# Designing a minibinder for biotin carboxyl carrier protein

How can one small protein cover exposed hydrophobic side chains without stranding the charged groups beside them? That is the problem posed by this site on the biotin carboxyl carrier protein of acetyl-CoA carboxylase, where a helix, strands and loops mix leucines and methionines with acidic and basic residues. Nothing here has been tested in an assay: a model predicts every structure and every effect on binding.

Target sequence: MDLRKLKTLIDLVAESSISELEITEAEGRVRIVKAPPPSAQPAPVAQVVQIPASQPAAAAQAPAAAAPAQQAAAPAPSRGKTVKSPMVGTLYRAPNPEADPFVTVGSTVKVGDTLCIIEAMKLMNEIESEFAGTVVEILVENGQPIEYGQPLFVIE

The starting binder, 81 residues in three helices: GLSERERRRREGLLYMKELIAIGQNLRARIKELQREGSRGARAEAKRLKKVLTRAFTEMHEAVEEVRDPELARMTRDYFNQ

The two are predicted to dock like this:
């Protein structure tokens, strides 16, 4: 298995694990993976020394890539941006059959607003907009089977 | 040893098995958080659904890369659970 796939698995496990608790502050955000042996926490002195809240981090590091931080400039996009389905399933435009749709053509949305639900694996997965703007086109119908990567909405 | 095709298939199957195990763990945890229902639990469930979506993306890419019917079947069975 190549290194990229191994890294992906490790990242997914880490993101799904709840054993990864951060100890509050002290200075510096210390990220500790706790083994079963608990926390007898207080005893540890470190508690006293939190710094941060730590740190904005560097997350800020901006960047790994040479593409420094271009996020500063929200793209000035303009052309319709397409929200695509991240999964296979059945699309529903409302939270239940009697409710109004989450959005219609002309609705204004922000990043993170729910656009629809896709039912997969017996979970109702809310699909959030990746873009802010106005919904100018809806490419799917309620109850429609959806494939991975299928365009769903156009937002300008 | 193994032909290149068979090696690629075995690696793809192993990758898919791990992705599905991660996805099953995520699904179970999301359902627990939804039953709890507190604001914090709902926020965490929402975060985990995004991680699960990333796992789905990897499952689909693996099916396309290996093009083996068994991987497609494993993925389909998982989505129908």
């Amino acid at each position: 298995m190549d290194l990229r796939k191994l890294k992906t698995l490790i990242d997914l496990v880490a993101e799904s694990s709840i054993s990864e608790l951060e100890i509050t502050e002290a200075e510096g955000r210390v990220r500790i993976v706790k083994a079963p042996p608990p926390s007898a926490q207080p005893a540890p002195v470190a508690q006293v020394v939190q710094i941060p809240a730590s740190q904005p981090a560097a997350a800020a590091q901006a960047p790994a890539a040479a593409a420094p931080a271009q996020q500063a400039a929200a793209p000035a996009p303009s052309r319709g941006k397409t929200v695509k389905s991240p999964m296979v399933g059945t699309l529903y435009r409302a939270p239940n059959p009697e409710a109004d749709p989450f959005v219609t053509v002309g609705s204004t949305v922000k990043v993170g607003d729910t656009l629809c639900i896709i039912e997969a694996m017996k979970l109702m997965n809310e699909i959030e907009s990746e873009f802010a703007g106005t919904v100018v086109e809806i490419l799917v119908e309620n109850g429609q089977p959806i494939e991975y990567g299928q365009p769903l909405f156009v937002i300008e | 040893g193994l032909s290149e095709r068979e090696r690629r298939r075995r690696e793809g199957l192993l990758y898919m098995k791990e992705l599905i195990a991660i996805g099953q763990n995520l699904r179970a945890r999301i359902k627990e958080l939804q039953r709890e229902g507190s604001r914090g639990a709902r926020a965490e469930a929402k975060r985990l659904k995004k991680v699960l979506t990333r796992a789905f993306t990897e499952m689909h890419e693996a099916v396309e890369e290996v093009r083996d019917p068994e991987l497609a079947r494993m993925t389909r069975d998982y989505f129908n659970q």

Each variant is made from the template, meaning the best design so far, and compared with it. Residues belong to the binder unless marked as the target's.

## The two flanks of the site

On this prediction, K17→R, E18→A and F56→V would make binding much stronger. In helix 1, A18 keeps the glutamate's contact with target L9 and adds target I23, plausibly sparing the cost of burying a charge. Position 17 has no steady partner either way, and V56 in helix 2 keeps target M121 but gives up M87. The three share the credit and enter the template.

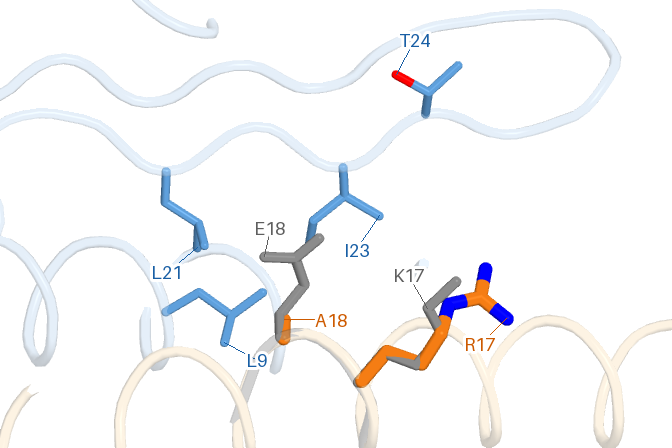
E18→A and K17→R near target L9 and I23, with the old binder laid onto the new pose; old side chains are gray, new ones orange and target residues blue. Only one of the repeated predictions is pictured each time, with dashes for its possible hydrogen bonds; the discussion ignores those that don't recur across predictions.

Consider Q34→E, R47→H and K49→I. The predicted verdict is a large loss. In helix 2, I49 rests on target N125 but cannot supply lysine's hydrogen bond to the backbone of target M124. H47 bonds to target E15 itself instead of its backbone, and R54 loses its salt bridge to that residue. Position 34 only grazes target L123 either way.

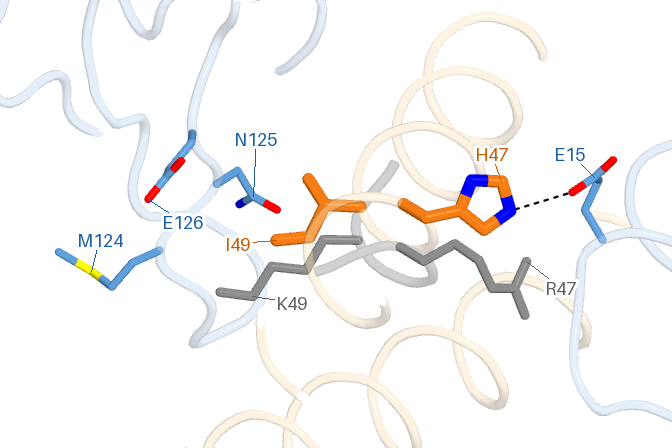
K49→I and R47→H with target E15, M124 and N125.

If R10→E, R27→N and R47→L are applied, binding is expected to go down. E10 puts negative charge near target E27, the shorter N27 largely withdraws from target M121 and L123, and L47 loses the backbone bond at target E15. F79 also slips off target V88 and A120.

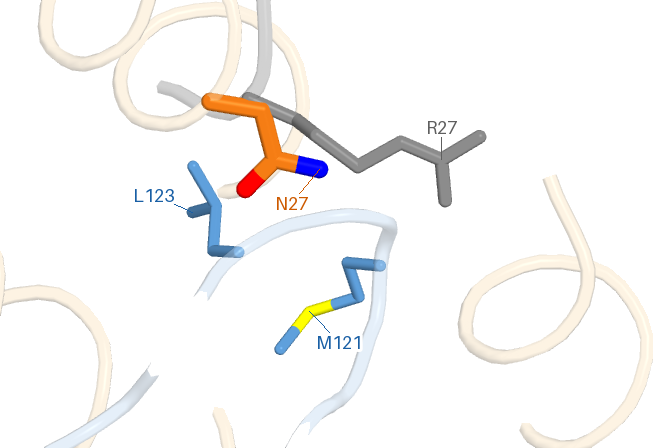
R27→N beside target M121 and L123.

## Facing the target's helix

As modelled, I22→K, R54→M and F79→W would make binding much weaker. In the template, I22 sits among target L12, V13, I18 and L21, R54 pairs with target D11 and E15, and F79 covers target M87, V88, A120 and M121. The variant cannot be placed reliably, so its contacts are unknown.

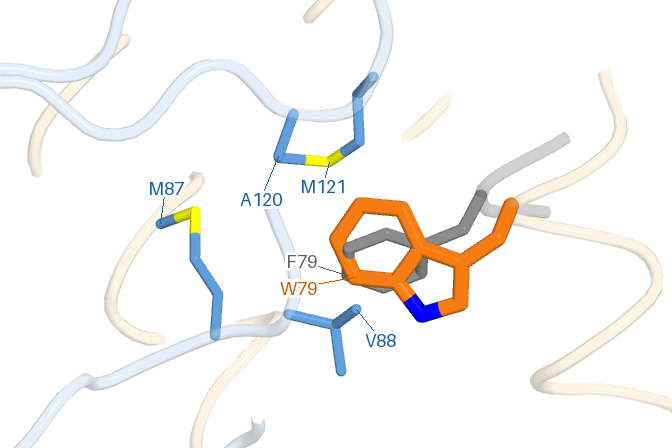
F79→W near target M87, V88 and M121, with the variant laid onto the earlier design's pose.

For R54→Y with A55→I, the computed verdict is a loss. Tyrosine lies against target T8 and L12 but forfeits both salt bridges, while position 55 stays on target L12. R47 trades its backbone bond for a salt bridge with target E15, and new hydrogen bonds from N25 to target S17 apparently fail to compensate.

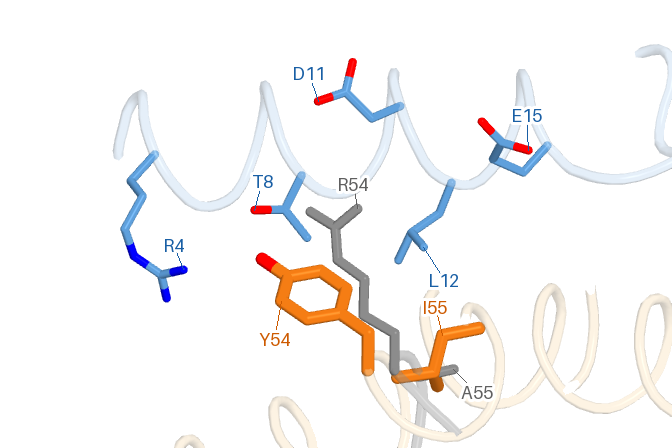
R54→Y and A55→I facing target T8, D11, L12 and E15.

If the binder takes E11→K, Y15→F and A55→L, predicted binding goes down. K11 loosens its contact with target M1, whereas F15 retains target M1, K5 and L9, and L55 retains target L12. The contacts explain little, though both enlargements of A55 accompany losses, which may reflect limited room.

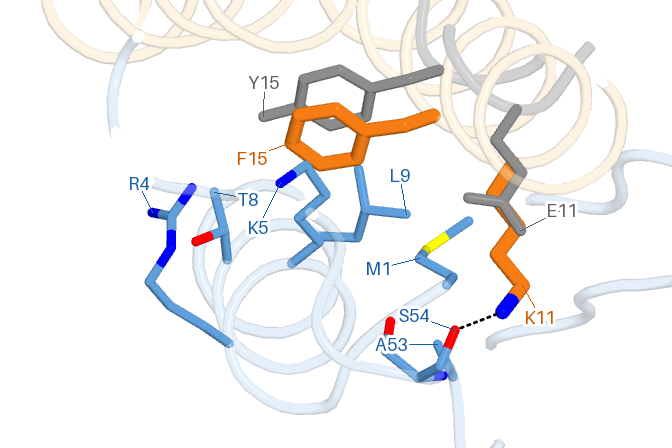
Y15→F and E11→K near target M1, K5 and L9.

By this calculation, I22→K and E58→I would weaken binding greatly. Again no reliable pose emerges. Isoleucine cannot reproduce the salt bridge from E58 to target R4, but the replacement shared by both unplaced variants is I22→K. A charge inside that hydrophobic cluster is the likely problem.

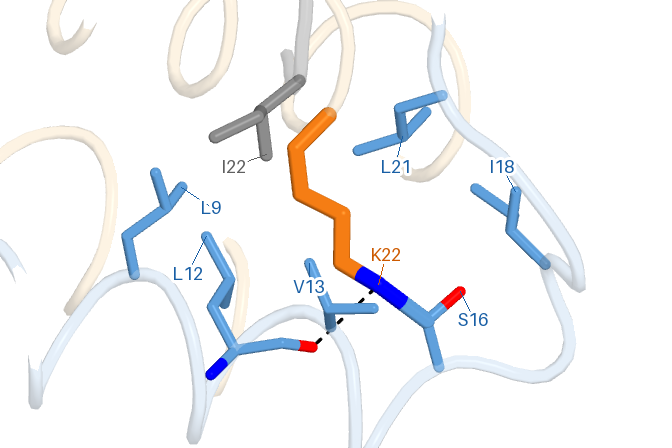
I22→K among target L12, V13, I18 and L21.

Take E11→V, I22→M and L48→S. The modelled verdict is a loss. V11 still meets target M1, but M22 misses target V13, suggesting that shape matters as well as hydrophobicity. S48 gives up a faint contact with target E15 and S16, and neighboring R47 loses its backbone bond.

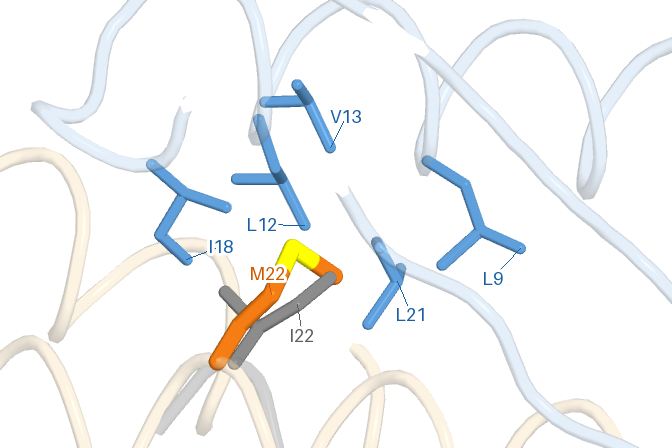
I22→M with target L12, V13, I18 and L21.

## The target's loops and strands

If Y78→F and F79→M are made in helix 3, binding is predicted to go up. F78 stays on target M121 without the hydroxyl. M79 leaves target A120 but keeps M87, V88 and M121, and its backbone now hydrogen-bonds to that of target M121. Flexible methionine may let the chains settle together, since H60 also reaches target M87 and E61 bonds to target Y148. Both replacements join the template.

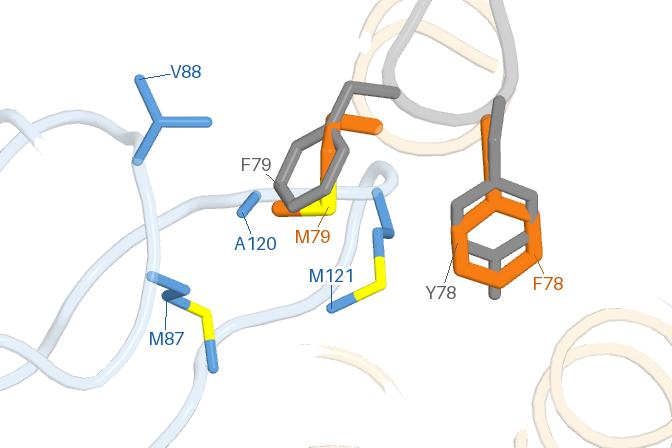
F79→M and Y78→F against target M87, V88 and M121.

On this prediction, R17→L, A21→Y and L52→A would make binding weaker. In the current template R17 forms a salt bridge with target E25, which leucine exchanges for contact with target I23. Y21 reaches target I18 and L21, perhaps displacing I22, which loses target I18. The small A52 scarcely reaches target M121, where leucine fits against it.

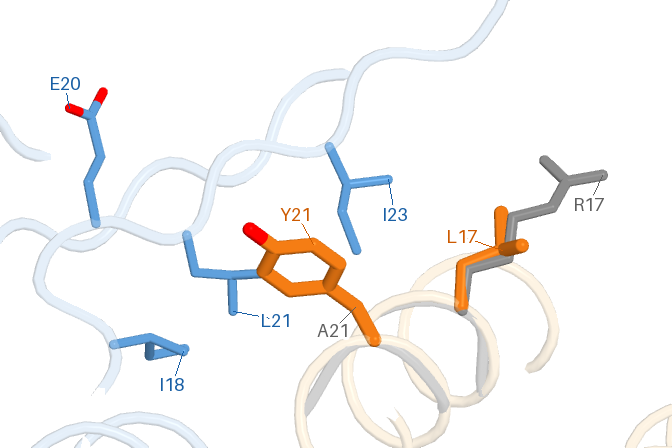
A21→Y and R17→L near target I18, L21 and I23, with the old binder laid onto the new pose.

For K49→T with E61→F, the predicted verdict is a large loss. T49 touches target N125 but loses both the backbone bond to target M124 and a salt bridge to target E126. F61 abandons target Y148, and the bond from T57 to the backbone of target P86 also disappears. Helix 2 thus sheds several polar anchors together.

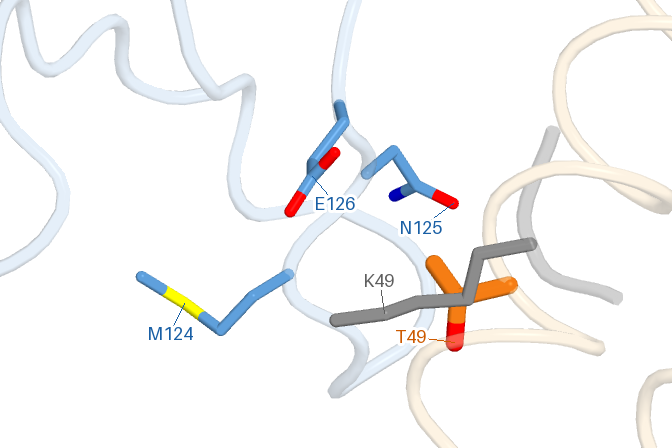
K49→T beside target M124, N125 and E126.

## Along binder helices 1 and 2

If Y15→F and R54→K are applied, computed binding stays about flat. F15 keeps the tyrosine's partners, and K54 preserves the salt bridge to target E15 while leaving target L12. An aromatic ring and a positive charge seem sufficient here. The template is unchanged.

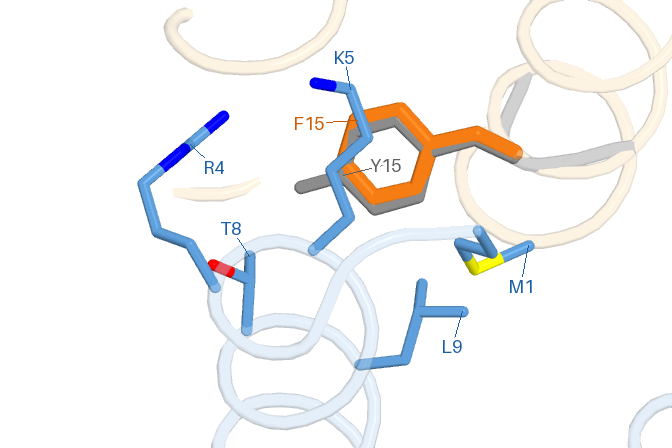
Y15→F against target M1, K5 and L9.

As modelled, R47→E and R54→Y would make binding weaker. E47 loses the backbone bond at target E15, and Y54, lying on target T8 and L12, loses the salt bridge to the same glutamate. Removing positive charge and adding an acid probably suits this acidic stretch poorly.

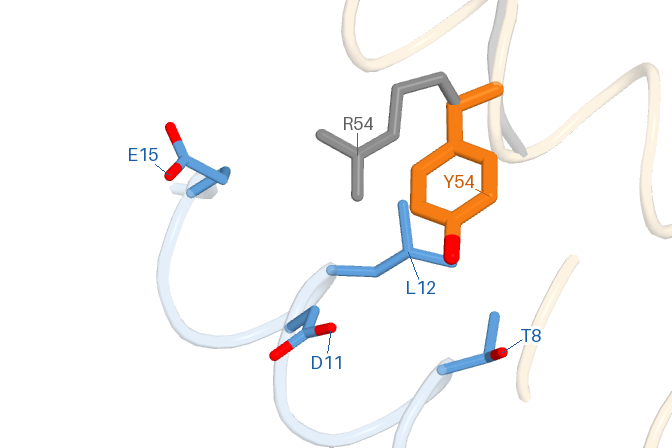
R54→Y facing target T8, L12 and E15.

Consider E11→R, L14→V and E61→D. The computed verdict is a loss. L14 spans target M1, I23, E25, G28 and V30, whereas the smaller valine meets target M1 and I51. Position 11 remains marginal and D61 still bonds to target Y148, so reduced packing at position 14 is the likeliest cause.

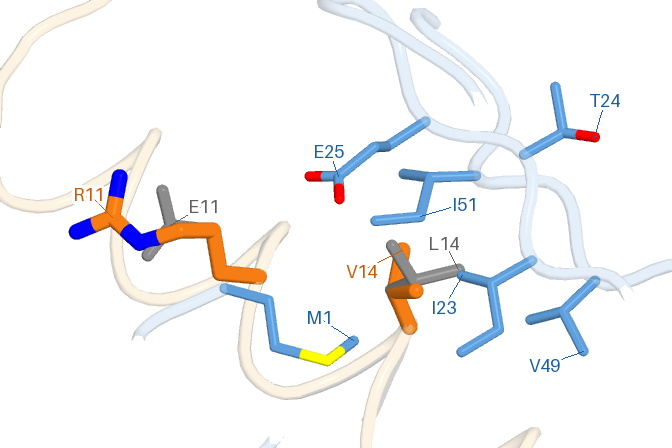
L14→V and E11→R near target M1, I23 and I51, with the old binder laid onto the new pose.

If the binder takes K31→F, V51→L and T53→I, binding is expected to go up. F31 adds target K122 to its contact with L123, and L51 stays against target E15. I53 keeps target P86 and exchanges M87 for N125. Added nonpolar surface may bury these spots better, although L26 leaves target S16. All three enter the template, their separate contributions unknown.

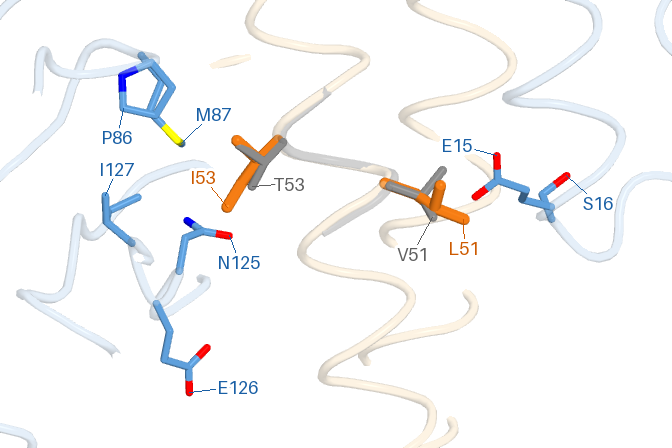
T53→I and V51→L with target E15, P86 and N125.

By this calculation, L14→M, F31→M and H60→Y would weaken binding. Both methionines keep their predecessors' partners, and Y60 even adds a hydrogen bond to the backbone of target V88. However, T57 and E61 lose their bonds to target P86 and Y148, perhaps because the larger ring shifts helix 2.

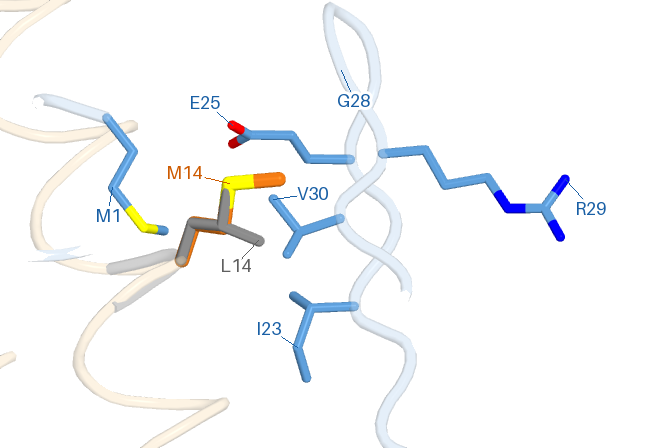
L14→M among target M1, I23, E25 and V30.

## The whole interface

The best design carries K17→R, E18→A, K31→F, V51→L, T53→I, F56→V, Y78→F and F79→M. It is predicted to bind far better than the start, with a confidently modelled interface.

Its sequence: GLSERERRRREGLLYMRALIAIGQNLRARIFELQREGSRGARAEAKRLKKLLIRAVTEMHEAVEEVRDPELARMTRDFMNQ

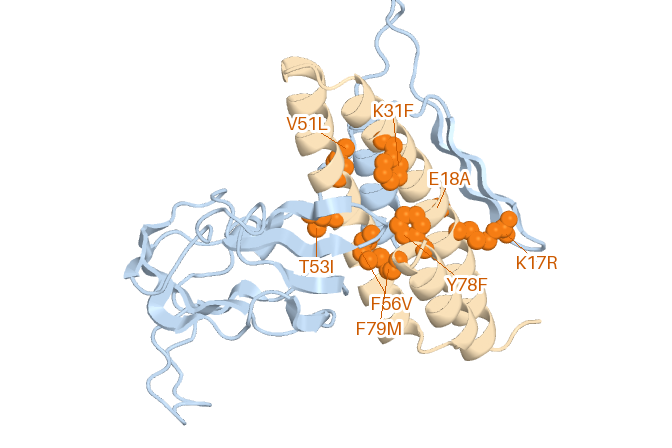
The final complex, with the target pale blue, the binder pale orange and side chains that differ from the start as orange spheres.

What does this target want? Because replacements come in groups, each positional preference is an inference. Along helix 1, the predictions favor a fitted nonpolar face: leucine at 14, an aromatic ring at 15, alanine at 18 and isoleucine at 22. Around target P86, M87 and the M121 loop, they favor hydrophobic F31, L52, I53, V56, F78 and M79.

They also favor polar anchors beside these patches: long, positive R47 and K49 reaching the target backbone, and T57 and E61 bonding to target P86 and Y148. Arginine or lysine suits position 54, although its salt bridges come and go between models. The changes to avoid are charge at 22, shorter side chains at 14, 47 or 49, and extra bulk at 21, 55 or 60.